Mutating an antibody against a DUF2283 domain

A strand tyrosine, surrounded by charged side chains and close to an acidic loop, marks this site on a DUF2283 domain-containing protein from Flavobacteriales. The binder is an antibody Fv, numbered sequentially along each chain.

Target: MHQKINNIRLKISEDNSAVGYIYLENTEDKQERKVSKMIALSDVVNDYRGVPVYLDFNKDGHLMGIEIVG

Starting binder: VH: QVHLVQSGSELKKPGASVKVSCKASGYSLTGYTVKWVRQAPGQGLEWMGWISPYYKLTAYAQGFTGRFVFSLDTSVDTAFLEISSLKTEDTGIYYCATRNQLLLRQDDDDEPIRDVWGRGTLVTVSS VL: QSVLTQPPSASGTPGQSVNISCSGSSSNIGLSYVYWYQQLPGTAPKLLIYRNNKRASGVPDRFSGSKSDTSASLAISGLRSEDEADYYCATLDFSQNTILFGGGTKLTVL

Folding the sequences together gives this model.
């Protein structure tokens, strides 16, 4: 179990309120927050019909955050 | 050292088009957003929108969604503003400005903002 | 429609302090960082303050920014004649999904 319980937090771009990022505080290790892989949701969901969404993972496959480009 | 060089003044008639250039010198536009700001004679600053190579997005403020087109050519580090069907109320100084693209995933509110402004391009539209 | 309201003018004498206010709403200053710009006569705007209270590179510490609720303030201490300029606040407005500039404040140093 992680020392810190999941803490969902939203940050919005300073220039455009349609661009945002959701931080998932699933790990207690700052090294594990480091993003090593980004996957576009459109690449894994057939017939995706939404704004661009990107999933950020650390080296161990934990989802660290979600970028939404609205 | 680093700066934005904007194209020279333009005198146009209503109905014409104009293309203003904004060239980055001493740095690459690929790490920056490019913002456009209008200032009518004797008036304040008016936000027009931005273009981001990182997000591959162009956003226009209300009132600038029709005749105004932003574009980039990063191979020559130059941004462009094109205005079609010019009206006399389009008269003003058009500024470009770059801002370092903050990476939201970094969650780094301590990252300094680096803002570079061009000197402006006067566009005069009169009959 | 949301606007950022600034006094149209302000004045002071060399060595004095002045504050320039910027009034907004919960949809802009209440949610977003405030930026301040200086525009010297005949020149392009220059960033002074970002993220409410942080000075841009090369900006003297006699310039400071603050924010409370839906208002922001630019404070200038030790006024000098070269501070005579137009000053604009700016912030993101969520209701319009756009950056707003205040109407500007002309500062005169007498």

Every structure here, and every verdict on whether binding rises, falls or holds, is computed rather than measured. The starting binder is the first lead.

1. Hypothetically, would heavy-chain D107→M with light-chain R51→E make binding worse or better? Prediction: Much worse. D107 in CDR-H3 forms salt bridges with target R9 and K11 and rests against Y23, while R51 in CDR-L2 pairs with target E14. The candidate cannot be placed reliably, plausibly because methionine removes one complementary charge and glutamate reverses the other.

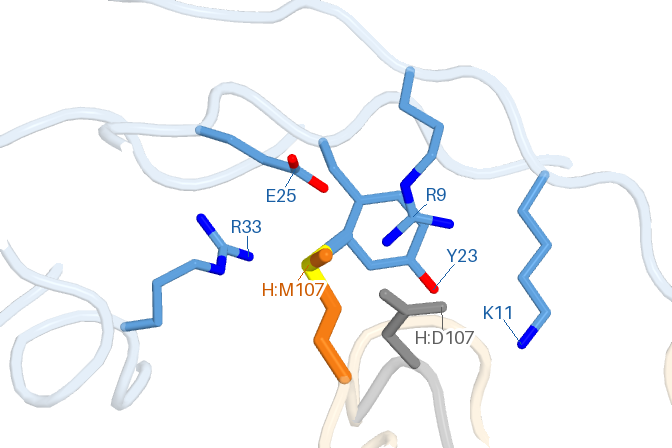
Heavy-chain D107→M near target R9, K11 and Y23, with the old side chain gray, the new one orange and target residues blue. Throughout, dashed lines are the polar contacts of just the one model drawn; a bond that most other predictions lack is treated as absent in the text.

2. How do heavy-chain K35→E and D108→I alter the interaction? Prediction: It is diminished. K35 in CDR-H1 pairs with target D15, whereas D108 in CDR-H3 only grazes target K11. No dependable binding arrangement emerges. Repulsion between the new glutamate and D15 is a possible cause.

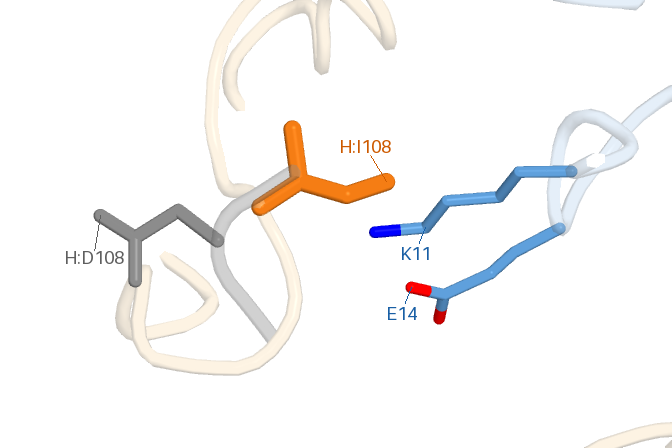
Heavy-chain D108→I, overlaid on the lead's pose, near target K11 and E14.

3. Do heavy-chain Y54→L and L104→P with light-chain F94→L improve, impair or maintain binding? Prediction: They likely impair it severely. Y54 in CDR-H2 brushes target E67, and F94 in CDR-L3 lies against target I12 and S17. L104 in CDR-H3 nestles among target K11, S13, V19, G20 and Y21, its backbone hydrogen-bonded to Y23. Proline constrains the backbone and lacks an amide hydrogen, which may explain the candidate's uncertain placement.

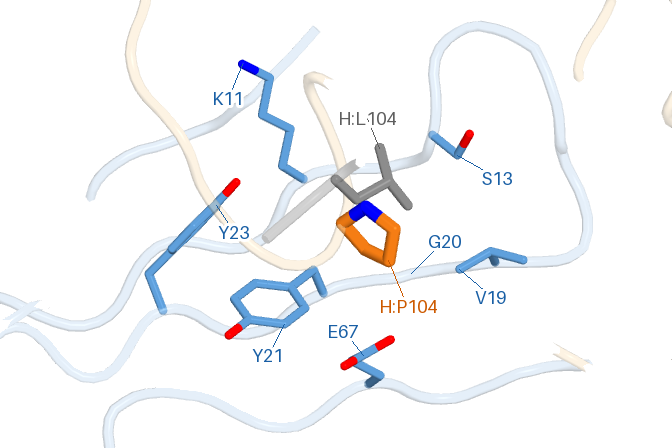
Heavy-chain L104→P among target K11, V19, Y21 and Y23.

4. I need a binder at least as good as the current lead. Does heavy-chain L104→D with light-chain L92→H and N97→S clear that bar? Prediction: No, it falls far short. In CDR-L3, L92 touches target D15, N16 and S17, and N97 hydrogen-bonds to S17. The candidate has no convincing fit, perhaps because burying aspartate in the snug site of L104 is costly.

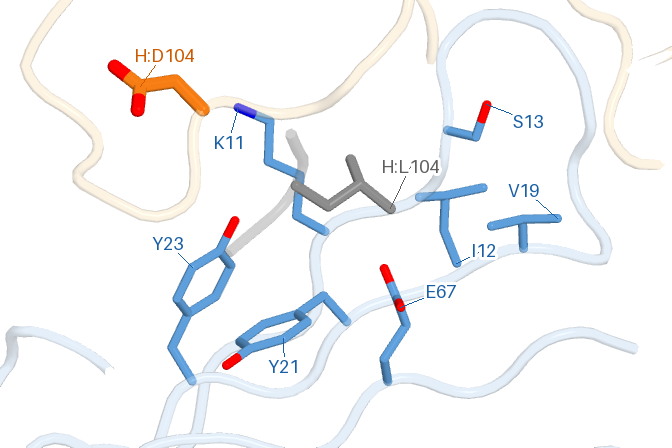
Heavy-chain L104→D, overlaid on the lead's pose, near target K11, V19 and Y21.

5. Would heavy-chain W50→G and L102→I make binding worse or better? Prediction: Better. W50 in CDR-H2 leans on target N16 and L102 in CDR-H3 skims target E14, but neither replacement keeps a lasting contact. Heavy-chain Y55 in CDR-H2 gains packing and a hydrogen bond with target E67, so removing the bulky tryptophan may let the loop settle differently. This candidate becomes the current lead.

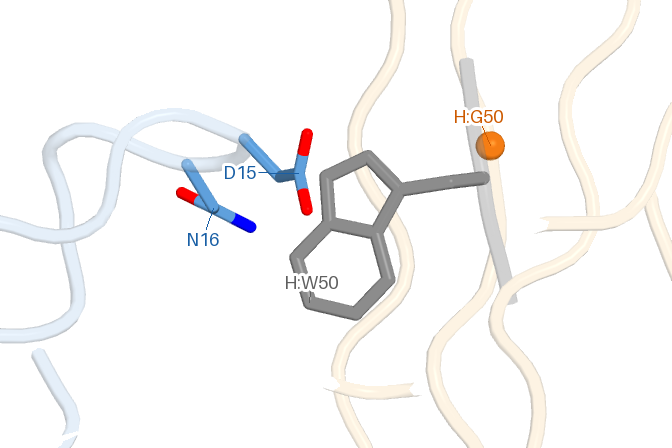
Heavy-chain W50→G near target D15 and N16.

6. How do heavy-chain R105→S and light-chain Y33→K alter the interaction? Prediction: It is greatly diminished. R105 in CDR-H3 lies against target Y21 and forms salt bridges with D56 and E67, while Y33 in CDR-L1 touches target E14. The candidate's position is unresolved, probably in part because serine has neither arginine's reach nor its charge.

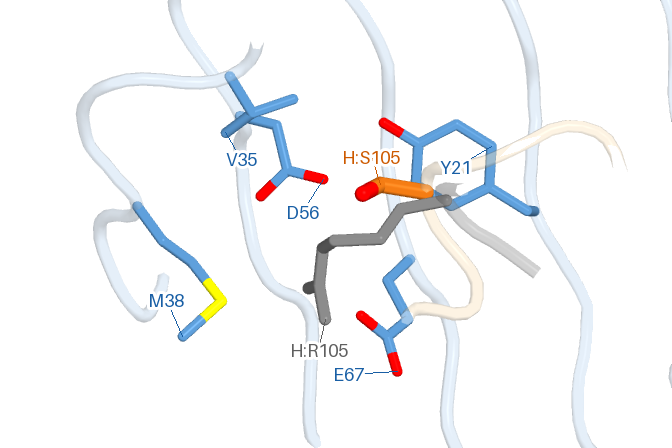
Heavy-chain R105→S near target Y21, D56 and E67.

7. Estimate the effect of heavy-chain L57→R, L104→I and D109→S on binding. Prediction: They likely impair it severely. L57 in CDR-H2 touches target V69, and D109 in CDR-H3 pairs with target K11. No reliable pose results. Isoleucine branches closer to the backbone than leucine and may fit position 104 poorly, but either of the other mutations could be responsible.

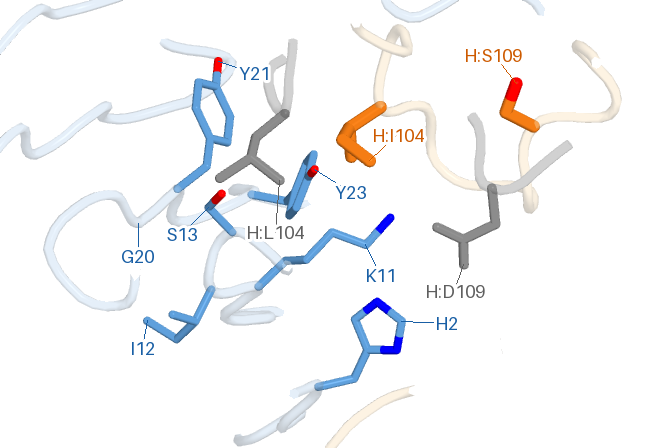
Heavy-chain L104→I and D109→S, overlaid on the lead's pose, near target K11, S13 and Y21.

8. Does a candidate with heavy-chain T33→A, L57→A and Q106→K at least equal the current lead? Prediction: No, it falls far short. T33 in CDR-H1 and Q106 in CDR-H3 make no persistent target contact, and alanine shortens the side chain that reaches target V69. These contacts alone hardly explain why the candidate cannot be positioned.

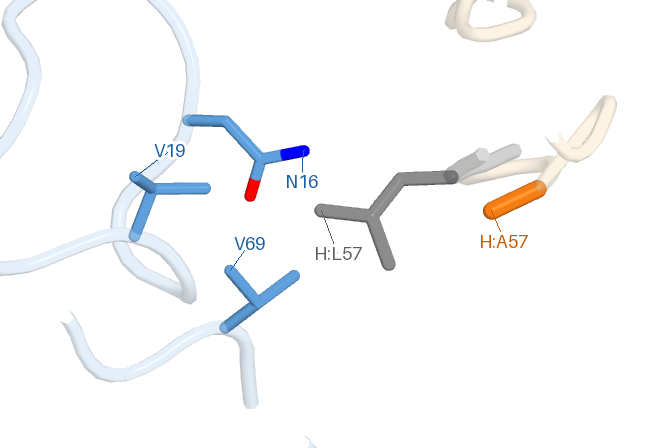
Heavy-chain L57→A, overlaid on the lead's pose, near target N16, V19 and V69.

9. Would light-chain S32→G and Q96→L make binding worse or better? Prediction: Neither. These CDR-L1 and CDR-L3 positions hold no regular target contact before or after. Light-chain L92 gains packing with target E14 and N16, and N97 bonds to the backbone of S17, while light-chain R51 and F94 lose packing with target E14 and M1, respectively. The shifts may cancel, and the lead stays.

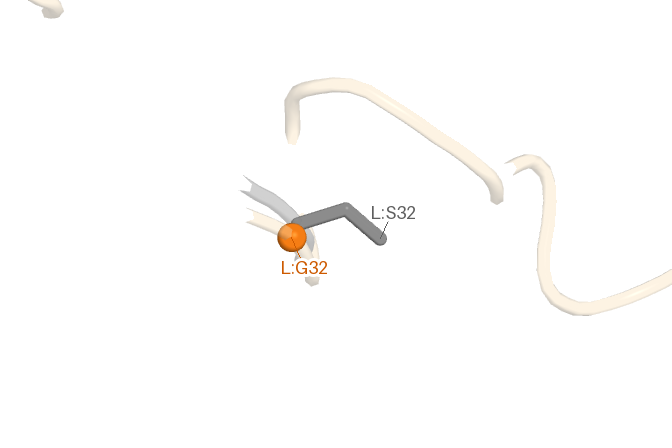
Light-chain S32→G, with no target residue close enough to draw.

10. How do heavy-chain L57→D and D109→E alter the interaction? Prediction: It is diminished. Position 57 trades packing against target V69 for a hydrogen bond to N16, and E109 keeps the salt bridge with target K11. Light-chain F94 also loses touch with target M1. The polar bond may be poor compensation for nonpolar contact.

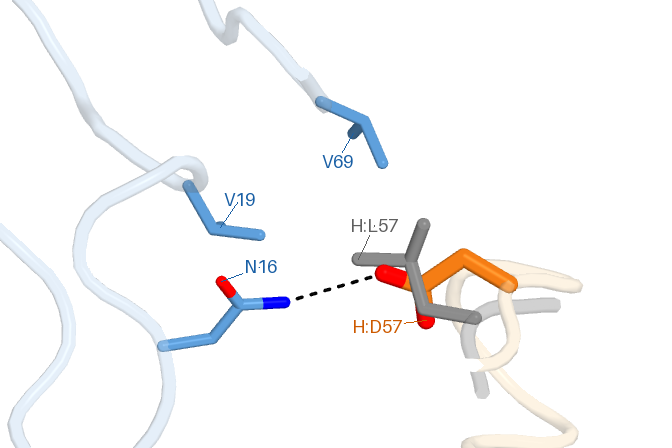
Heavy-chain L57→D near target N16, V19 and V69.

11. Do heavy-chain R105→F and D108→R improve, impair or maintain binding? Prediction: They likely impair it severely. D108 has no stable target contact in the lead. Phenylalanine at 105 could in principle pack against target Y21 but cannot form salt bridges with D56 and E67, which may be why no trustworthy complex emerges.

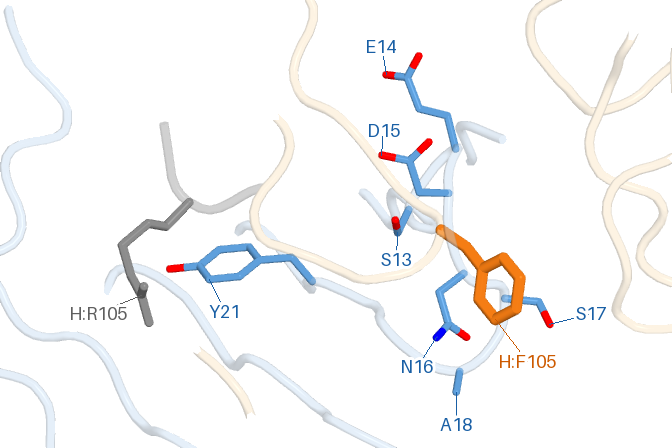
Heavy-chain R105→F, overlaid on the lead's pose, with target Y21 and residues S13 through A18.

12. I need to match or beat the current lead. Does heavy-chain R105→S with light-chain L31→M qualify? Prediction: No, it falls far short. L31 in CDR-L1 touches target M1, and methionine is a mild replacement. The placement is again uncertain, and this repeat with a different partner mutation points toward the loss of R105's salt bridges.

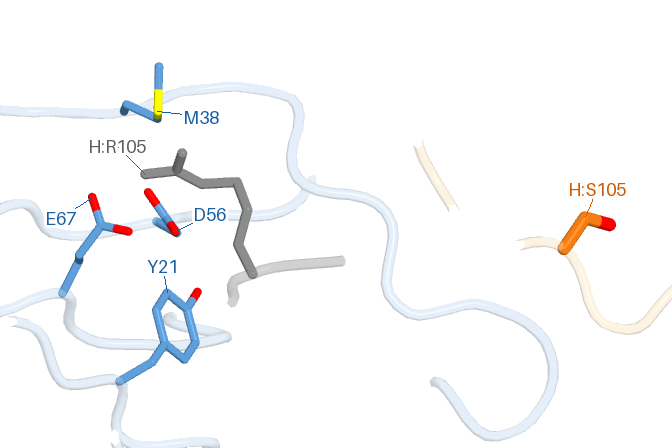
Heavy-chain R105→S, overlaid on the lead's pose, near target Y21, D56 and E67.

13. Would heavy-chain L104→D and D107→W with light-chain N97→T make binding worse or better? Prediction: Much worse. The mutations put charge into a packed site, remove the acid facing target R9 and K11, and alter a hydrogen-bond partner of target S17. Any of these could leave the candidate without a settled pose.

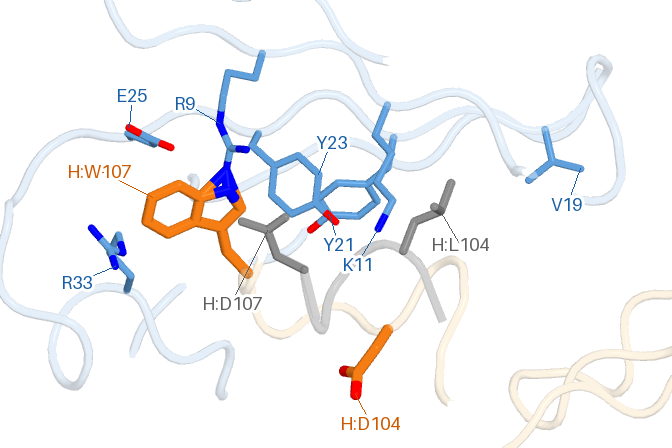
Heavy-chain L104→D and D107→W near target R9, K11, Y21 and Y23.

14. How do heavy-chain L104→F and light-chain F94→Y alter the interaction? Prediction: Its strength is essentially unaltered. F104 keeps the backbone bond to target Y23 and most of the packing, exchanging V19 for I12, which suggests room for a ring. Y94 retains target I12 and S17 but releases M1. Heavy-chain R105 and light-chain L92 gain packing, while heavy-chain R99 in CDR-H3 loses its salt bridge with target D15. The lead stays.

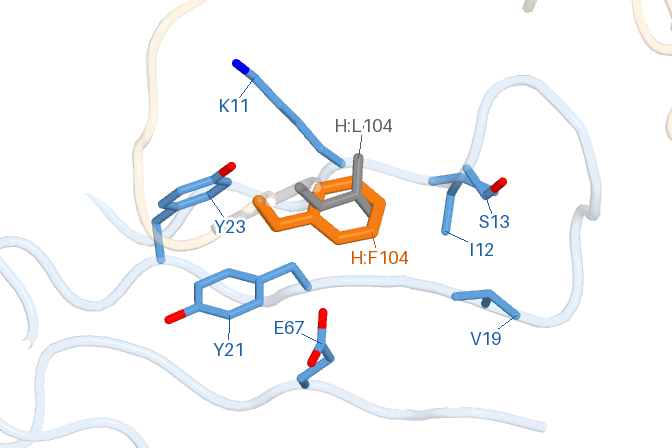
Heavy-chain L104→F among target K11, I12, Y21 and Y23.

15. Estimate the effect of heavy-chain K35→N and D109→W on binding. Prediction: They likely impair it severely. Neutral side chains replace the salt-bridge partners of target D15 and K11, and tryptophan adds considerable bulk. Lost charge pairing or crowding might explain why the candidate cannot be seated reliably.

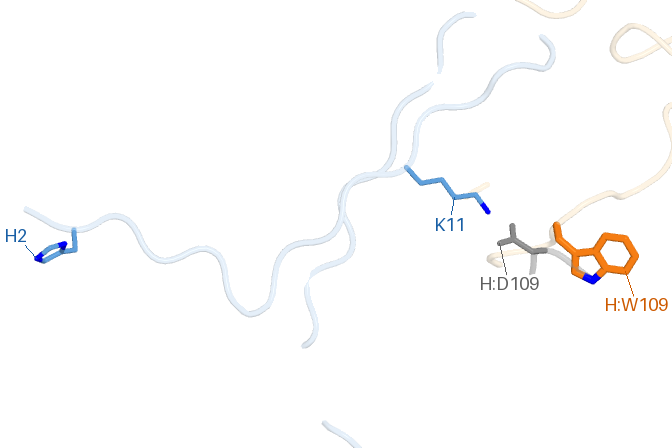
Heavy-chain D109→W near target H2 and K11.

16. Does heavy-chain G31→D and K56→N with light-chain S32→G at least equal the current lead? Prediction: Yes, and surpasses it. None of these positions, in CDR-H1, CDR-H2 and CDR-L1, contacts the target consistently before or after. Light-chain L92 gains packing with target E14, D15 and N16, while heavy-chain K35 loses its salt bridge with D15. The benefit seems indirect and cannot be assigned to one mutation. This candidate becomes the current lead.

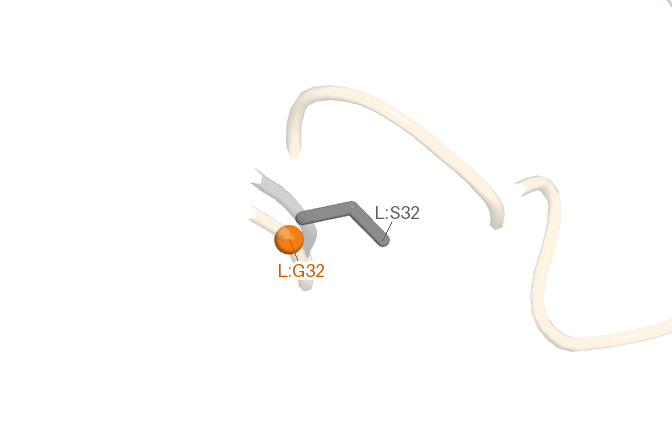
Light-chain S32→G, with no target residue near enough to be shown.

17. Would heavy-chain D109→H and light-chain N97→H make binding worse or better? Prediction: Worse. H109 only grazes target K11, where aspartate made a salt bridge. N97 packs against and hydrogen-bonds to target N16 and S17, whereas H97 keeps just a bond to S17. Light-chain L92 and F94 also lose contacts with that loop, suggesting that histidine fits it less well.

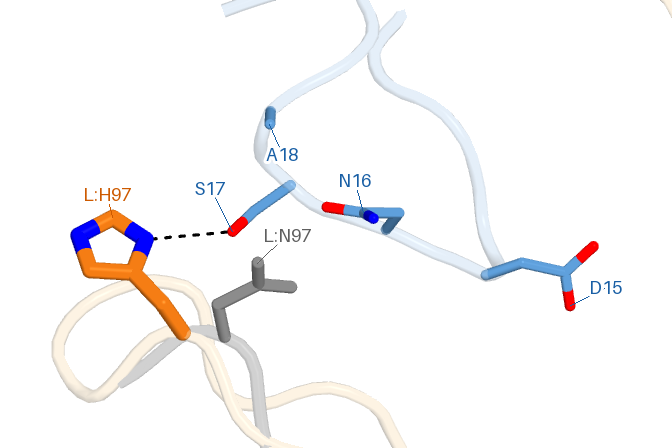
Light-chain N97→H beside target N16 and S17.

18. How do heavy-chain L104→A and R105→N with light-chain L92→R alter the interaction? Prediction: It is greatly diminished. Alanine offers little packing beside target Y21, asparagine lacks the charge to pair with D56 and E67, and arginine replaces a leucine fitted against E14 through S17. Together these probably explain the absence of a credible pose.

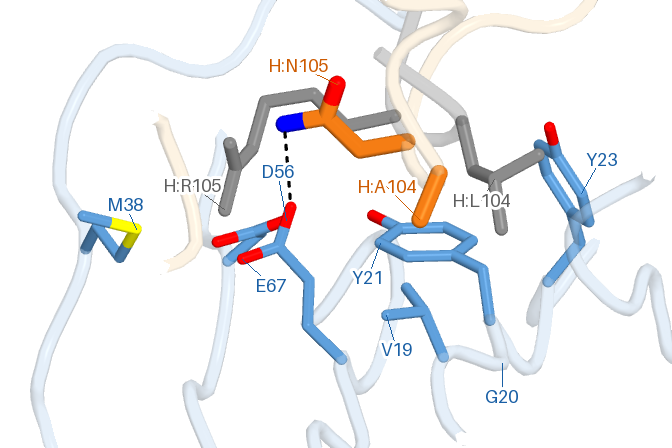
Heavy-chain L104→A and R105→N near target Y21, D56 and E67.

The best design is candidate 16, which carries heavy-chain G31→D, W50→G, K56→N and L102→I plus light-chain S32→G. It is predicted to bind far better than the start, with moderate confidence in the modelled interface.

Final binder: VH: QVHLVQSGSELKKPGASVKVSCKASGYSLTDYTVKWVRQAPGQGLEWMGGISPYYNLTAYAQGFTGRFVFSLDTSVDTAFLEISSLKTEDTGIYYCATRNQILLRQDDDDEPIRDVWGRGTLVTVSS VL: QSVLTQPPSASGTPGQSVNISCSGSSSNIGLGYVYWYQQLPGTAPKLLIYRNNKRASGVPDRFSGSKSDTSASLAISGLRSEDEADYYCATLDFSQNTILFGGGTKLTVL

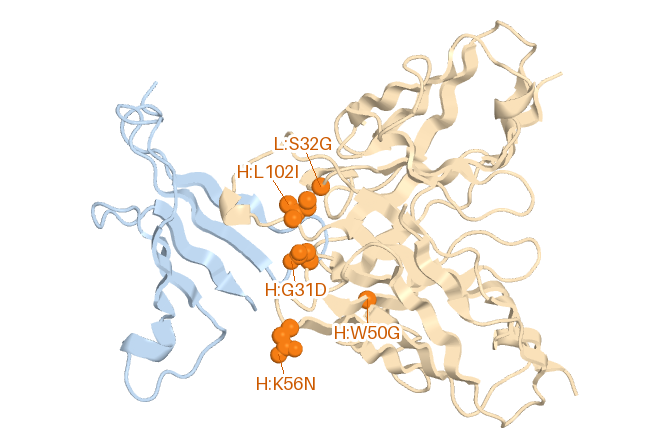
The final complex, with the target pale blue, the binder pale orange and side chains that differ from the start as orange spheres.

The predictions favor an interface centered on CDR-H3, though mutations always came in groups, so individual roles remain inferences. On the heavy chain, they favor leucine or phenylalanine at 104 beside target Y21, arginine at 105 for D56 and E67, and aspartates at 107 and 109 for R9 and K11. Heavy-chain Y55 and L57 supply aromatic and nonpolar packing around target V69, with Y55 also bonding to E67.

Around the target loop from E14 to S17, the predictions favor positive charge from heavy-chain R99 and light-chain R51, tyrosines at light-chain 33 and 35, and leucine, an aromatic ring and asparagine at light-chain 92, 94 and 97. They argue against small, charged or proline residues at heavy-chain 104, against removing the charges at 105, 107 and 109, and against replacing L57. The predicted gains come from mutations at positions with little or no direct contact, which leave this core intact.